# Shaping a minibinder for a fish C-type lectin domain

The site on this C-type lectin domain-containing protein from Percomorphaceae poses a problem of mixed chemistry. A helix and its neighbouring loops present greasy side chains among charged ones, so a binder has to cover the former without stranding the latter. Our starting design is a 69-residue minibinder that meets the site with two helices.

Target: QCSRCLPGWKEHASRCFFLSSVDKTWENARINCLDHKGDLAVVHNAEDQAFLTNMTFQFKKANPAWIGLQDLVKEGNFFWVNGDKLKLDVRFWRPGEPNNSVATWDTDQAGQDCVSMVPPDVVGPEGWMNNWDDISCTGKRHYICE

Starting binder: QQRAPFDEAYFRRKLRRVKRMFMRQYEVLLRRNSGDPRSRRRIEQFRQNMESSFRYMREEYAEERRRQQ

Backbone model:
């Protein structure tokens, strides 16, 4: 049984993924994915996280990208776009994220409910895998559909 | 120690905002995916998640209103 992804989509774990060439807000990114009969990418395990992190690099430069994780309904309660609650053992936050303190460095505090992959520039043992950042949903970034 | 007063208008605006966002996404899903069993299951799952979210927000509002008493 051979499954073939559309041109421009990459296969991983019998799923197809697409990294956008344009920036959109989280909502508009999700709508674009839905419009292609998909949704924003969901990370089920470390293998997914590694694959998607590699996918965000173009010409050895990390391209921050929206994924399908948000806490729009209740701050601090993260859910994937497929309805699954974020699991305790499948979390790849950057150090200090998610930032729920009142004293944050992100001046776009309104709607800081959406999650982006922001791969680190420096590779270490725990390195580039821990790259999730919760930021304003109105920021424009690349995005990953599946 | 100083807590913000219960702001009924704020809670209603938040619910309206989230509802509009989810409804917009739901409409796209309906337009692109209706017509086969997999699409119908996906649409129903989205609807259920959306309804659960709205219910939670309304319950949060009701609880906060009671605390104002």
């Amino acid at each position: 049984q051979c499954s073939r992804c559309l041109p421009g989509w990459k296969e991983h774990a019998s799923r197809c993924f697409f990294l956008s060439s344009v920036d959109k807000t989280w909502e508009n990114a999700r709508i674009n994915c839905l419009d292609h009969k998909g949704d924003l990418a969901v990370v089920h395990n470390a293998e997914d996280q590694a694959f998607l992190t590699n996918m965000t690099f173009q010409f050895k430069k990390a391209n921050p990208a929206w994924i399908g994780l948000q806490d729009l309904v209740k701050e601090g309660n993260f859910f994937w776009v497929n309805g699954d609650k974020l699991k305790l053992d499948v979390r790849f936050w950057r150090p200090g994220e998610p930032n729920n303190s009142v004293a944050t460095w992100d001046t776009d505090q309104a709607g800081q409910d959406c999650v982006s992959m922001v791969p680190p520039d420096v590779v270490g043992p725990e390195g580039w895998m821990n790259n999730w950042d919760d930021i304003s949903c109105t920021g424009k970034r690349h995005y990953i559909c599946e | 120690q100083q807590r913000a007063p219960f702001d009924e208008a704020y809670f209603r605006r938040k619910l309206r905002r989230v509802k509009r966002m989810f409804m917009r996404q739901y409409e796209v899903l309906l337009r692109r995916n209706s017509g086969d069993p997999r699409s119908r299951r996906r649409i129903e799952q989205f609807r259920q998640n959306m309804e659960s979210s709205f219910r939670y927000m309304r319950e949060e509002y009701a609880e906060e209103r009671r605390r104002q008493q």

Every structure and binding verdict here comes from computation, not measurement. Substitutions are always in the binder, and each mutant is built from, and compared with, the best design so far.

## 1. R24E and V28Y

Problem: How do R24E and V28Y affect the favourability of binding?

Solution: It is predicted to fall sharply, and no reliable pose emerges. On the binder's first helix, Arg24 originally salt-bridges target Glu27 and hydrogen-bonds to Asn28, while Val28 rests on target Ile31, Leu34 and Asp35. Charge repulsion, crowding or both could be responsible.

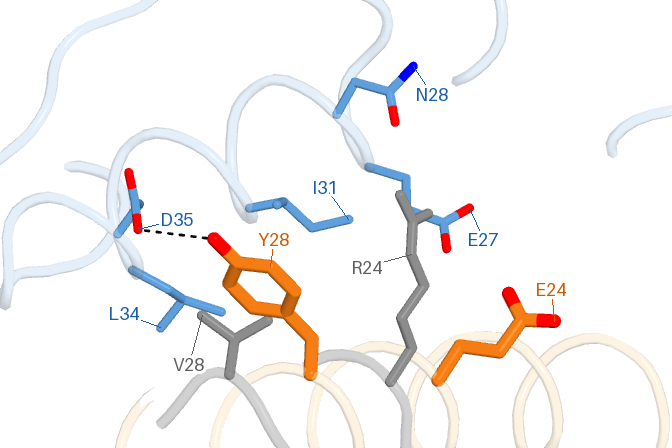
R24E and V28Y near target Glu27, Asn28 and Ile31, with old side chains gray, new ones orange and target residues blue. These views use one predicted model apiece and draw its polar contacts as dashes; the text follows the consensus of the predictions, so the two can differ.

## 2. M57F

Problem: Does M57F hurt or help binding?

Solution: It hurts, in the prediction. Phenylalanine on the second helix still touches target Val73, but binder Phe22 and Ser53 lose that residue. Despite gains elsewhere, the rigid ring seems to suit this cluster less than flexible methionine.

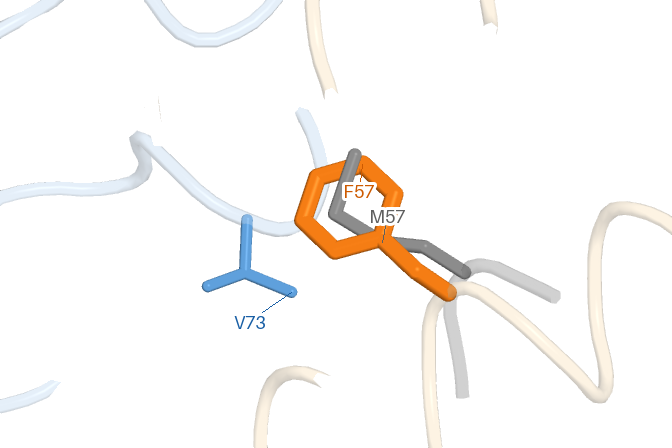
M57F beside target Val73.

## 3. F22Y and F46S

Problem: Would I be glad or sorry to order F22Y with F46S?

Solution: Probably sorry, as predicted binding weakens. Binder Phe22 presses against target Val73, whereas tyrosine only grazes it. Serine at 46 gives up a faint contact with target Arg30. Either loss could matter.

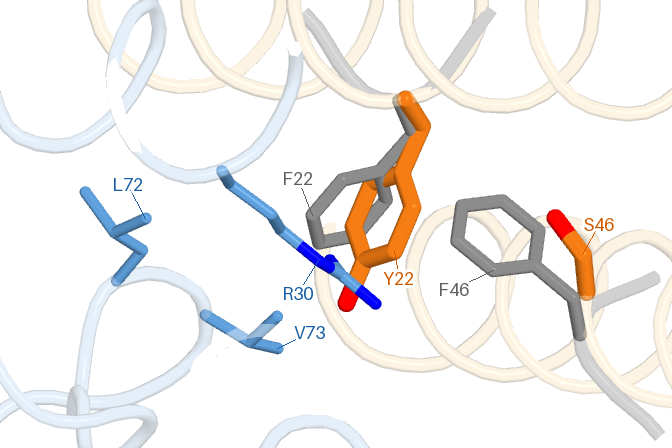
F22Y and F46S with target Arg30, Leu72 and Val73.

## 4. V28L

Problem: Does V28L make a better, worse or equivalent binder?

Solution: A far worse one is predicted, with no dependable pose. Leucine is greasy like valine but longer, which suggests limited room against target Ile31, Leu34 and Asp35.

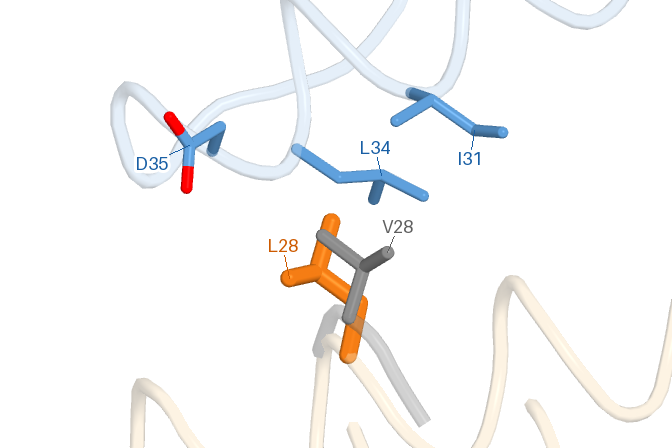
V28L with target Ile31, Leu34 and Asp35.

## 5. K14Y and R42S

Problem: In which direction do K14Y and R42S push binding?

Solution: Steeply downward in the model, which cannot place the binder with confidence. Binder Lys14 only brushes target Leu72 and Val73, but Arg42 hydrogen-bonds to the backbone of target Gly38. Serine is probably too short for that, though the tyrosine may also contribute.

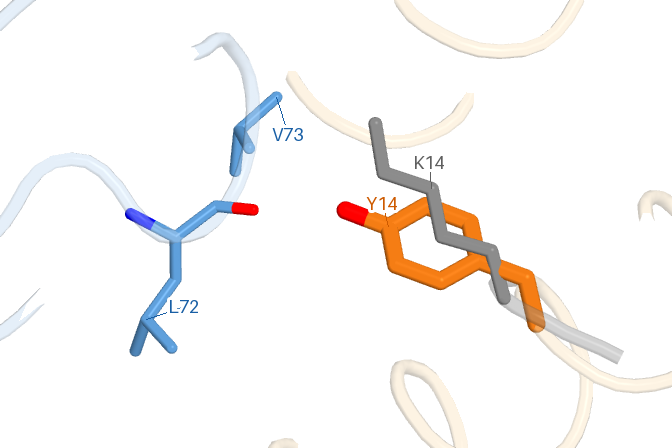
K14Y, laid onto the earlier pose, near target Leu72 and Val73.

## 6. N33R and E60L

Problem: What do N33R and E60L do to the favourability of binding?

Solution: The prediction stays about level. Binder position 33, in a loop, loses a faint touch on target Lys37, and Leu60 gains one on target Val73. Gains and losses elsewhere may cancel. The starting design remains the best so far.

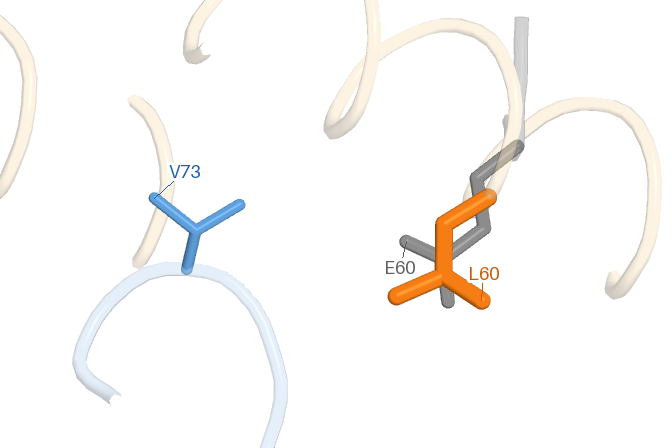
E60L near target Val73.

## 7. V18I and F46W

Problem: Do V18I and F46W help or hurt?

Solution: They are predicted to hurt badly, leaving the pose uncertain. Binder Val18 and Phe46 merely skim target Leu72 and Arg30, respectively. Both replacements add bulk, but such light contacts do not explain the drop.

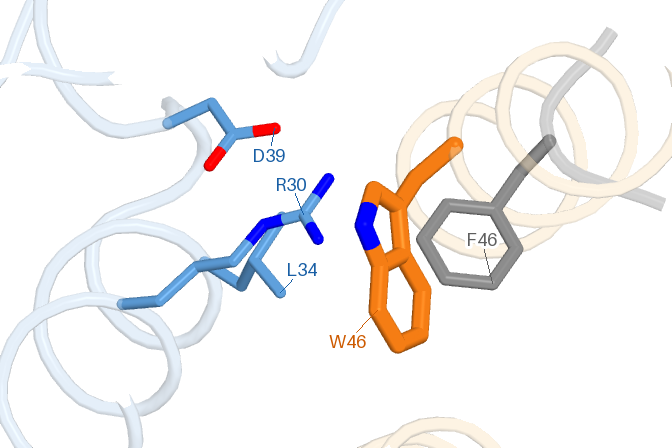
F46W with target Arg30, Leu34 and Asp39.

## 8. K14R and F22W

Problem: Would I be pleased or disappointed after ordering K14R with F22W?

Solution: Probably disappointed: modelled binding worsens and the pose is unreliable. Arginine preserves the charge at binder position 14, while tryptophan enlarges the ring that meets target Val73. Crowding is plausible, but neither substitution is tested alone.

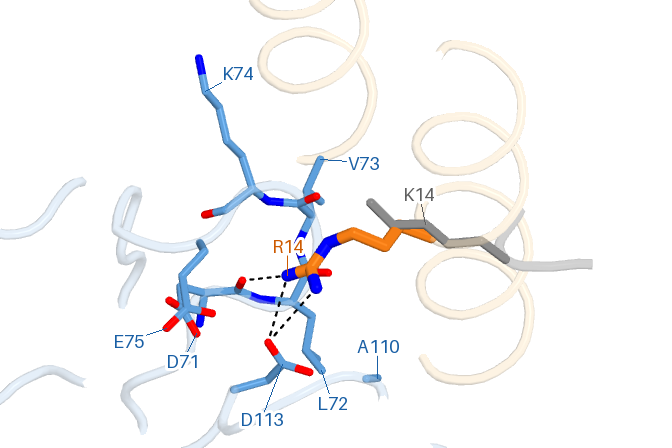
K14R beside the target loop containing Leu72, Val73 and Glu75.

## 9. R32H and N49R

Problem: Is the R32H, N49R mutant better, worse or equivalent?

Solution: Better, by prediction. Binder position 32 trades its salt bridge with target Asp35 for a hydrogen bond to that residue's backbone. The longer Arg49 settles against target Asn82, which asparagine hardly reaches. Either could explain the gain, and both are carried forward.

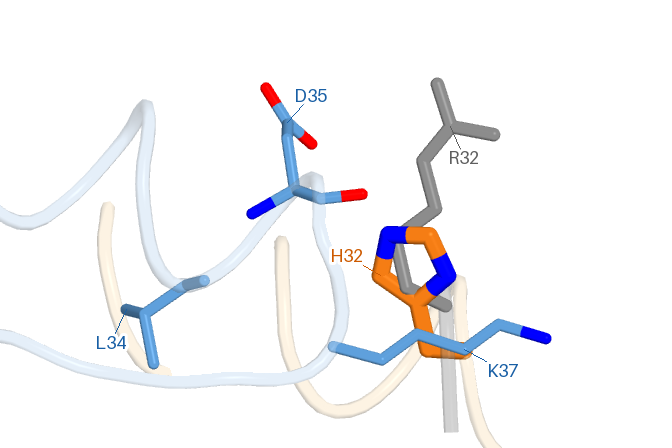
R32H with target Leu34, Asp35 and Lys37.

## 10. R13Q and R24I

Problem: Which way do R13Q and R24I move binding?

Solution: Far downward in the prediction, with no trustworthy pose. Binder Arg13 has no stable target contact at this stage. Suspicion therefore falls on Ile24, which cannot reproduce arginine's polar bonds to target Glu27 and Asn28.

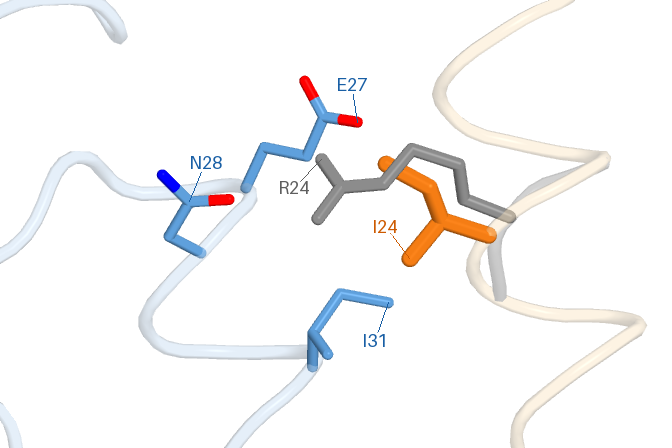
R24I, laid onto the earlier pose, with target Glu27, Asn28 and Ile31.

## 11. H32Y

Problem: How does H32Y affect the favourability of binding?

Solution: It goes down in the model. Tyrosine lies against target Asp35 and Lys37 but loses histidine's hydrogen bond to the Asp35 backbone. The larger ring apparently places its polar group less well.

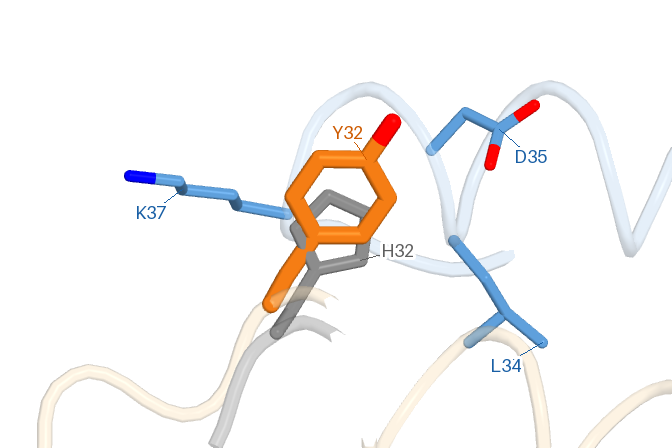
H32Y with target Leu34, Asp35 and Lys37.

## 12. R24Y and H32R

Problem: Do R24Y and H32R hurt or help?

Solution: They hurt greatly in the prediction, and the binder shifts. Arg32 restores the salt bridge to target Asp35, but Tyr24 keeps only the contact with target Ile31, losing the bonds to Glu27 and Asn28. Since the starting design accommodates Arg32, losing Arg24 is the likelier cause.

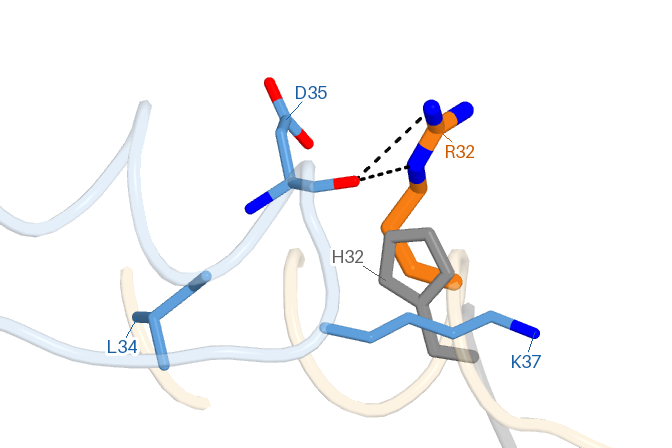
H32R with target Leu34, Asp35 and Lys37.

## 13. A4M and V28H

Problem: Would I be glad or sorry to order A4M with V28H?

Solution: Probably sorry, since computed binding declines. Met4, in a binder loop, reaches target Thr104 and Trp105. His28 hydrogen-bonds to target Asp35 but leaves Leu34, and binder His32 loses its hold on Asp35. Extra bulk at 28 may displace that neighbour.

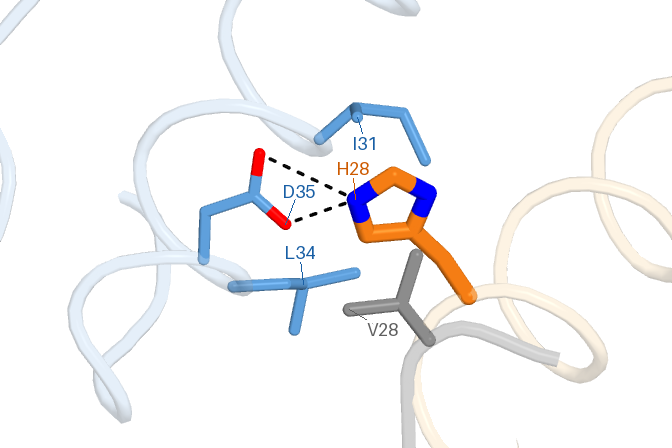
V28H with target Ile31, Leu34 and Asp35.

## 14. Y56R

Problem: Does Y56R give a better, worse or equivalent binder?

Solution: A much worse one is predicted, without a credible pose. Binder Tyr56 covers target Val73 and Lys74. Arginine removes that aromatic surface and would probably bring positive charge close to the lysine.

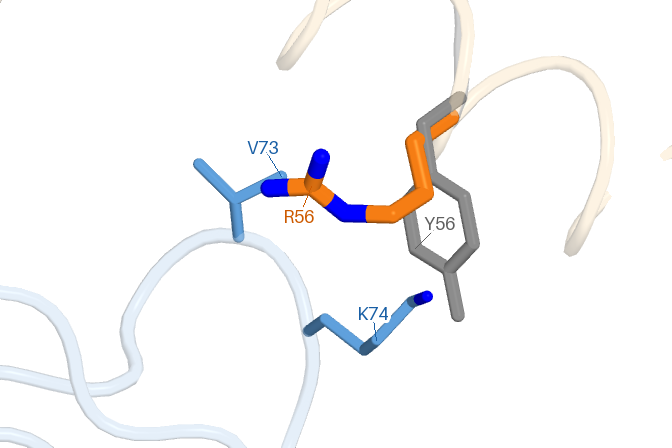
Y56R, laid onto the earlier pose, with target Val73 and Lys74.

## 15. R38H and S53N

Problem: In which direction do R38H and S53N push binding?

Solution: Upward, according to the model. Neither residue at binder position 38 holds a target contact, and Asn53 touches target Val73 as serine does, so these contacts leave the gain unexplained. Both substitutions join the best design so far.

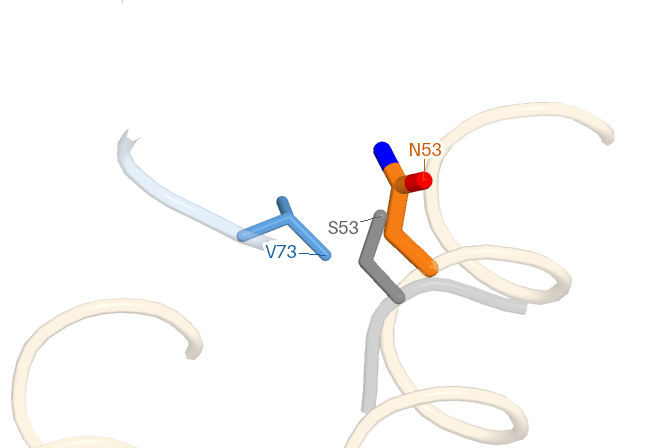
S53N beside target Val73.

## 16. K14A and Q25E

Problem: What happens to the favourability of binding with K14A and Q25E?

Solution: It is predicted to drop steeply, and the pose shifts. Alanine loses the hydrogen bond that binder Lys14 now makes to the backbone of target Val73. Glu25 salt-bridges target Arg30 but abandons Ile31 and approaches the like-charged Asp39. The new bridge apparently cannot offset these costs.

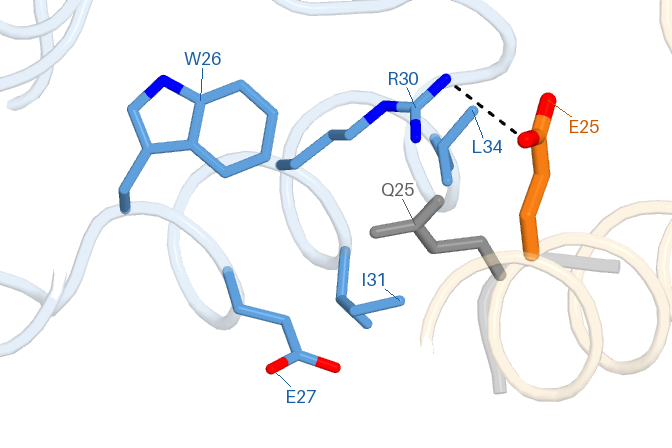
Q25E with target Glu27, Arg30, Ile31 and Leu34.

## 17. H32Y

Problem: Does H32Y help or hurt in the updated design?

Solution: It hurts predicted binding again. Binder His32 now hydrogen-bonds to both the side chain and the backbone of target Asp35. Tyrosine keeps only the side-chain bond, and binder Val28 also loses Asp35, again suggesting a poorer fit.

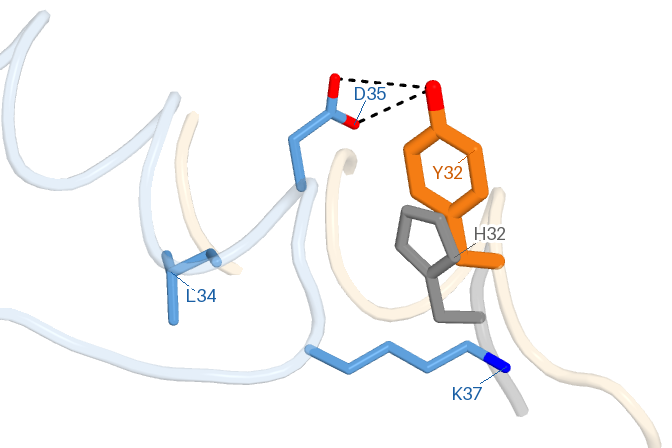
H32Y beside target Leu34, Asp35 and Lys37.

## 18. K14M and Q25N

Problem: Would I be pleased or disappointed after ordering K14M with Q25N?

Solution: Probably disappointed, as modelled binding weakens. The binder shifts toward target Phe79, and Met14 exchanges the backbone bond to target Val73 for contacts with Glu75 and Asn77. The shorter Asn25 still hydrogen-bonds to target Arg30 but leaves Ile31 and Leu34. Either substitution could loosen the original arrangement.

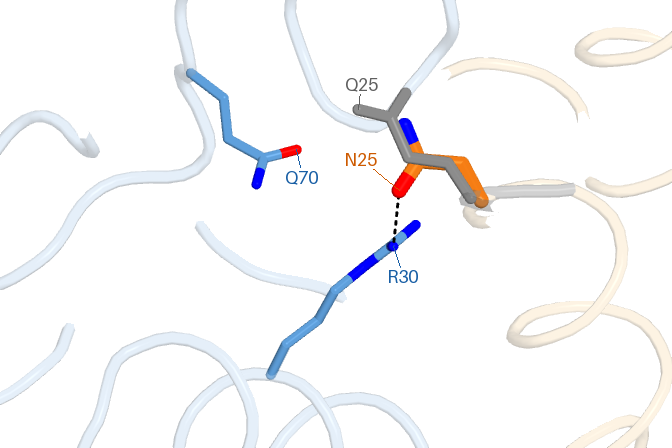
Q25N with target Arg30 and Gln70, the old binder laid onto the new pose.

## 19. Q25F

Problem: Is the Q25F mutant better, worse or equivalent?

Solution: Better, by prediction, and the substitution is kept. Phenylalanine gives up the hydrogen bond to target Arg30, but still lies against Arg30, Ile31 and Leu34 and adds Trp26 and Glu27. Covering this stretch of helix seems to be worth more than the polar bond.

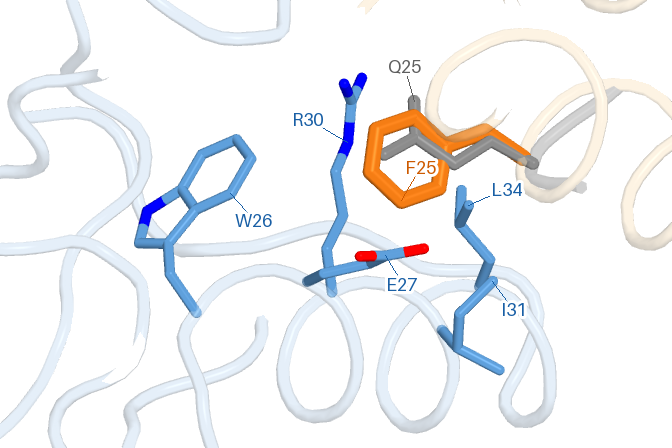
Q25F with target Trp26, Glu27, Arg30, Ile31 and Leu34.

## What this target wants

The best design overall carries Q25F, R32H, R38H, N49R and S53N. It is predicted to bind far better than the start, with a confidently modelled interface.

Final binder: QQRAPFDEAYFRRKLRRVKRMFMRFYEVLLRHNSGDPHSRRRIEQFRQRMESNFRYMREEYAEERRRQQ

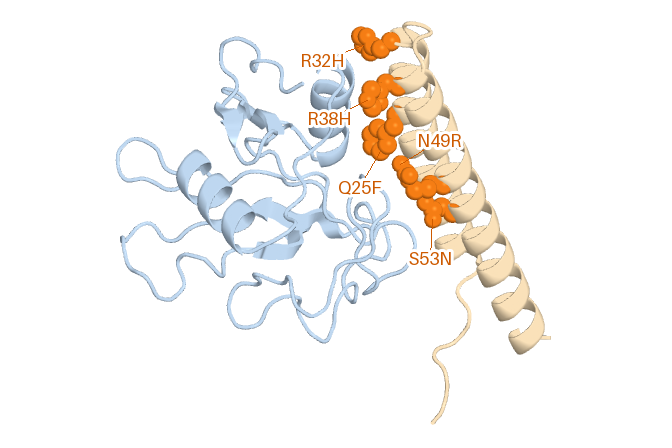
The whole final complex, with the target pale blue, the binder pale orange and the changed side chains as orange spheres.

Against the target's helix, the predictions favor a broad nonpolar ring at binder position 25 and a compact valine at 28, together covering target Ile31 and Leu34. Polar residues flank them. Binder Arg24 pairs with target Glu27 and Asn28, His32 hydrogen-bonds to Asp35, and Arg42 reaches the backbone of Lys37 and Gly38.

At the target's loop, the predictions favor surrounding Val73 with binder Phe22, Asn53, Tyr56 and Met57, while Lys14 bonds to its backbone. The evidence is firmest at positions 25, 28, 32, 56 and 57, where single substitutions isolate the effect.

The predictions argue against enlarging Val28, putting tyrosine at 32, placing arginine at 56 or stiffening Met57 to phenylalanine. Every mutant that replaces Arg24, Phe22 or Lys14 also fares worse, though always alongside another substitution. A new salt bridge or extra contact is no guarantee of better predicted binding when it comes with losses at the existing interface.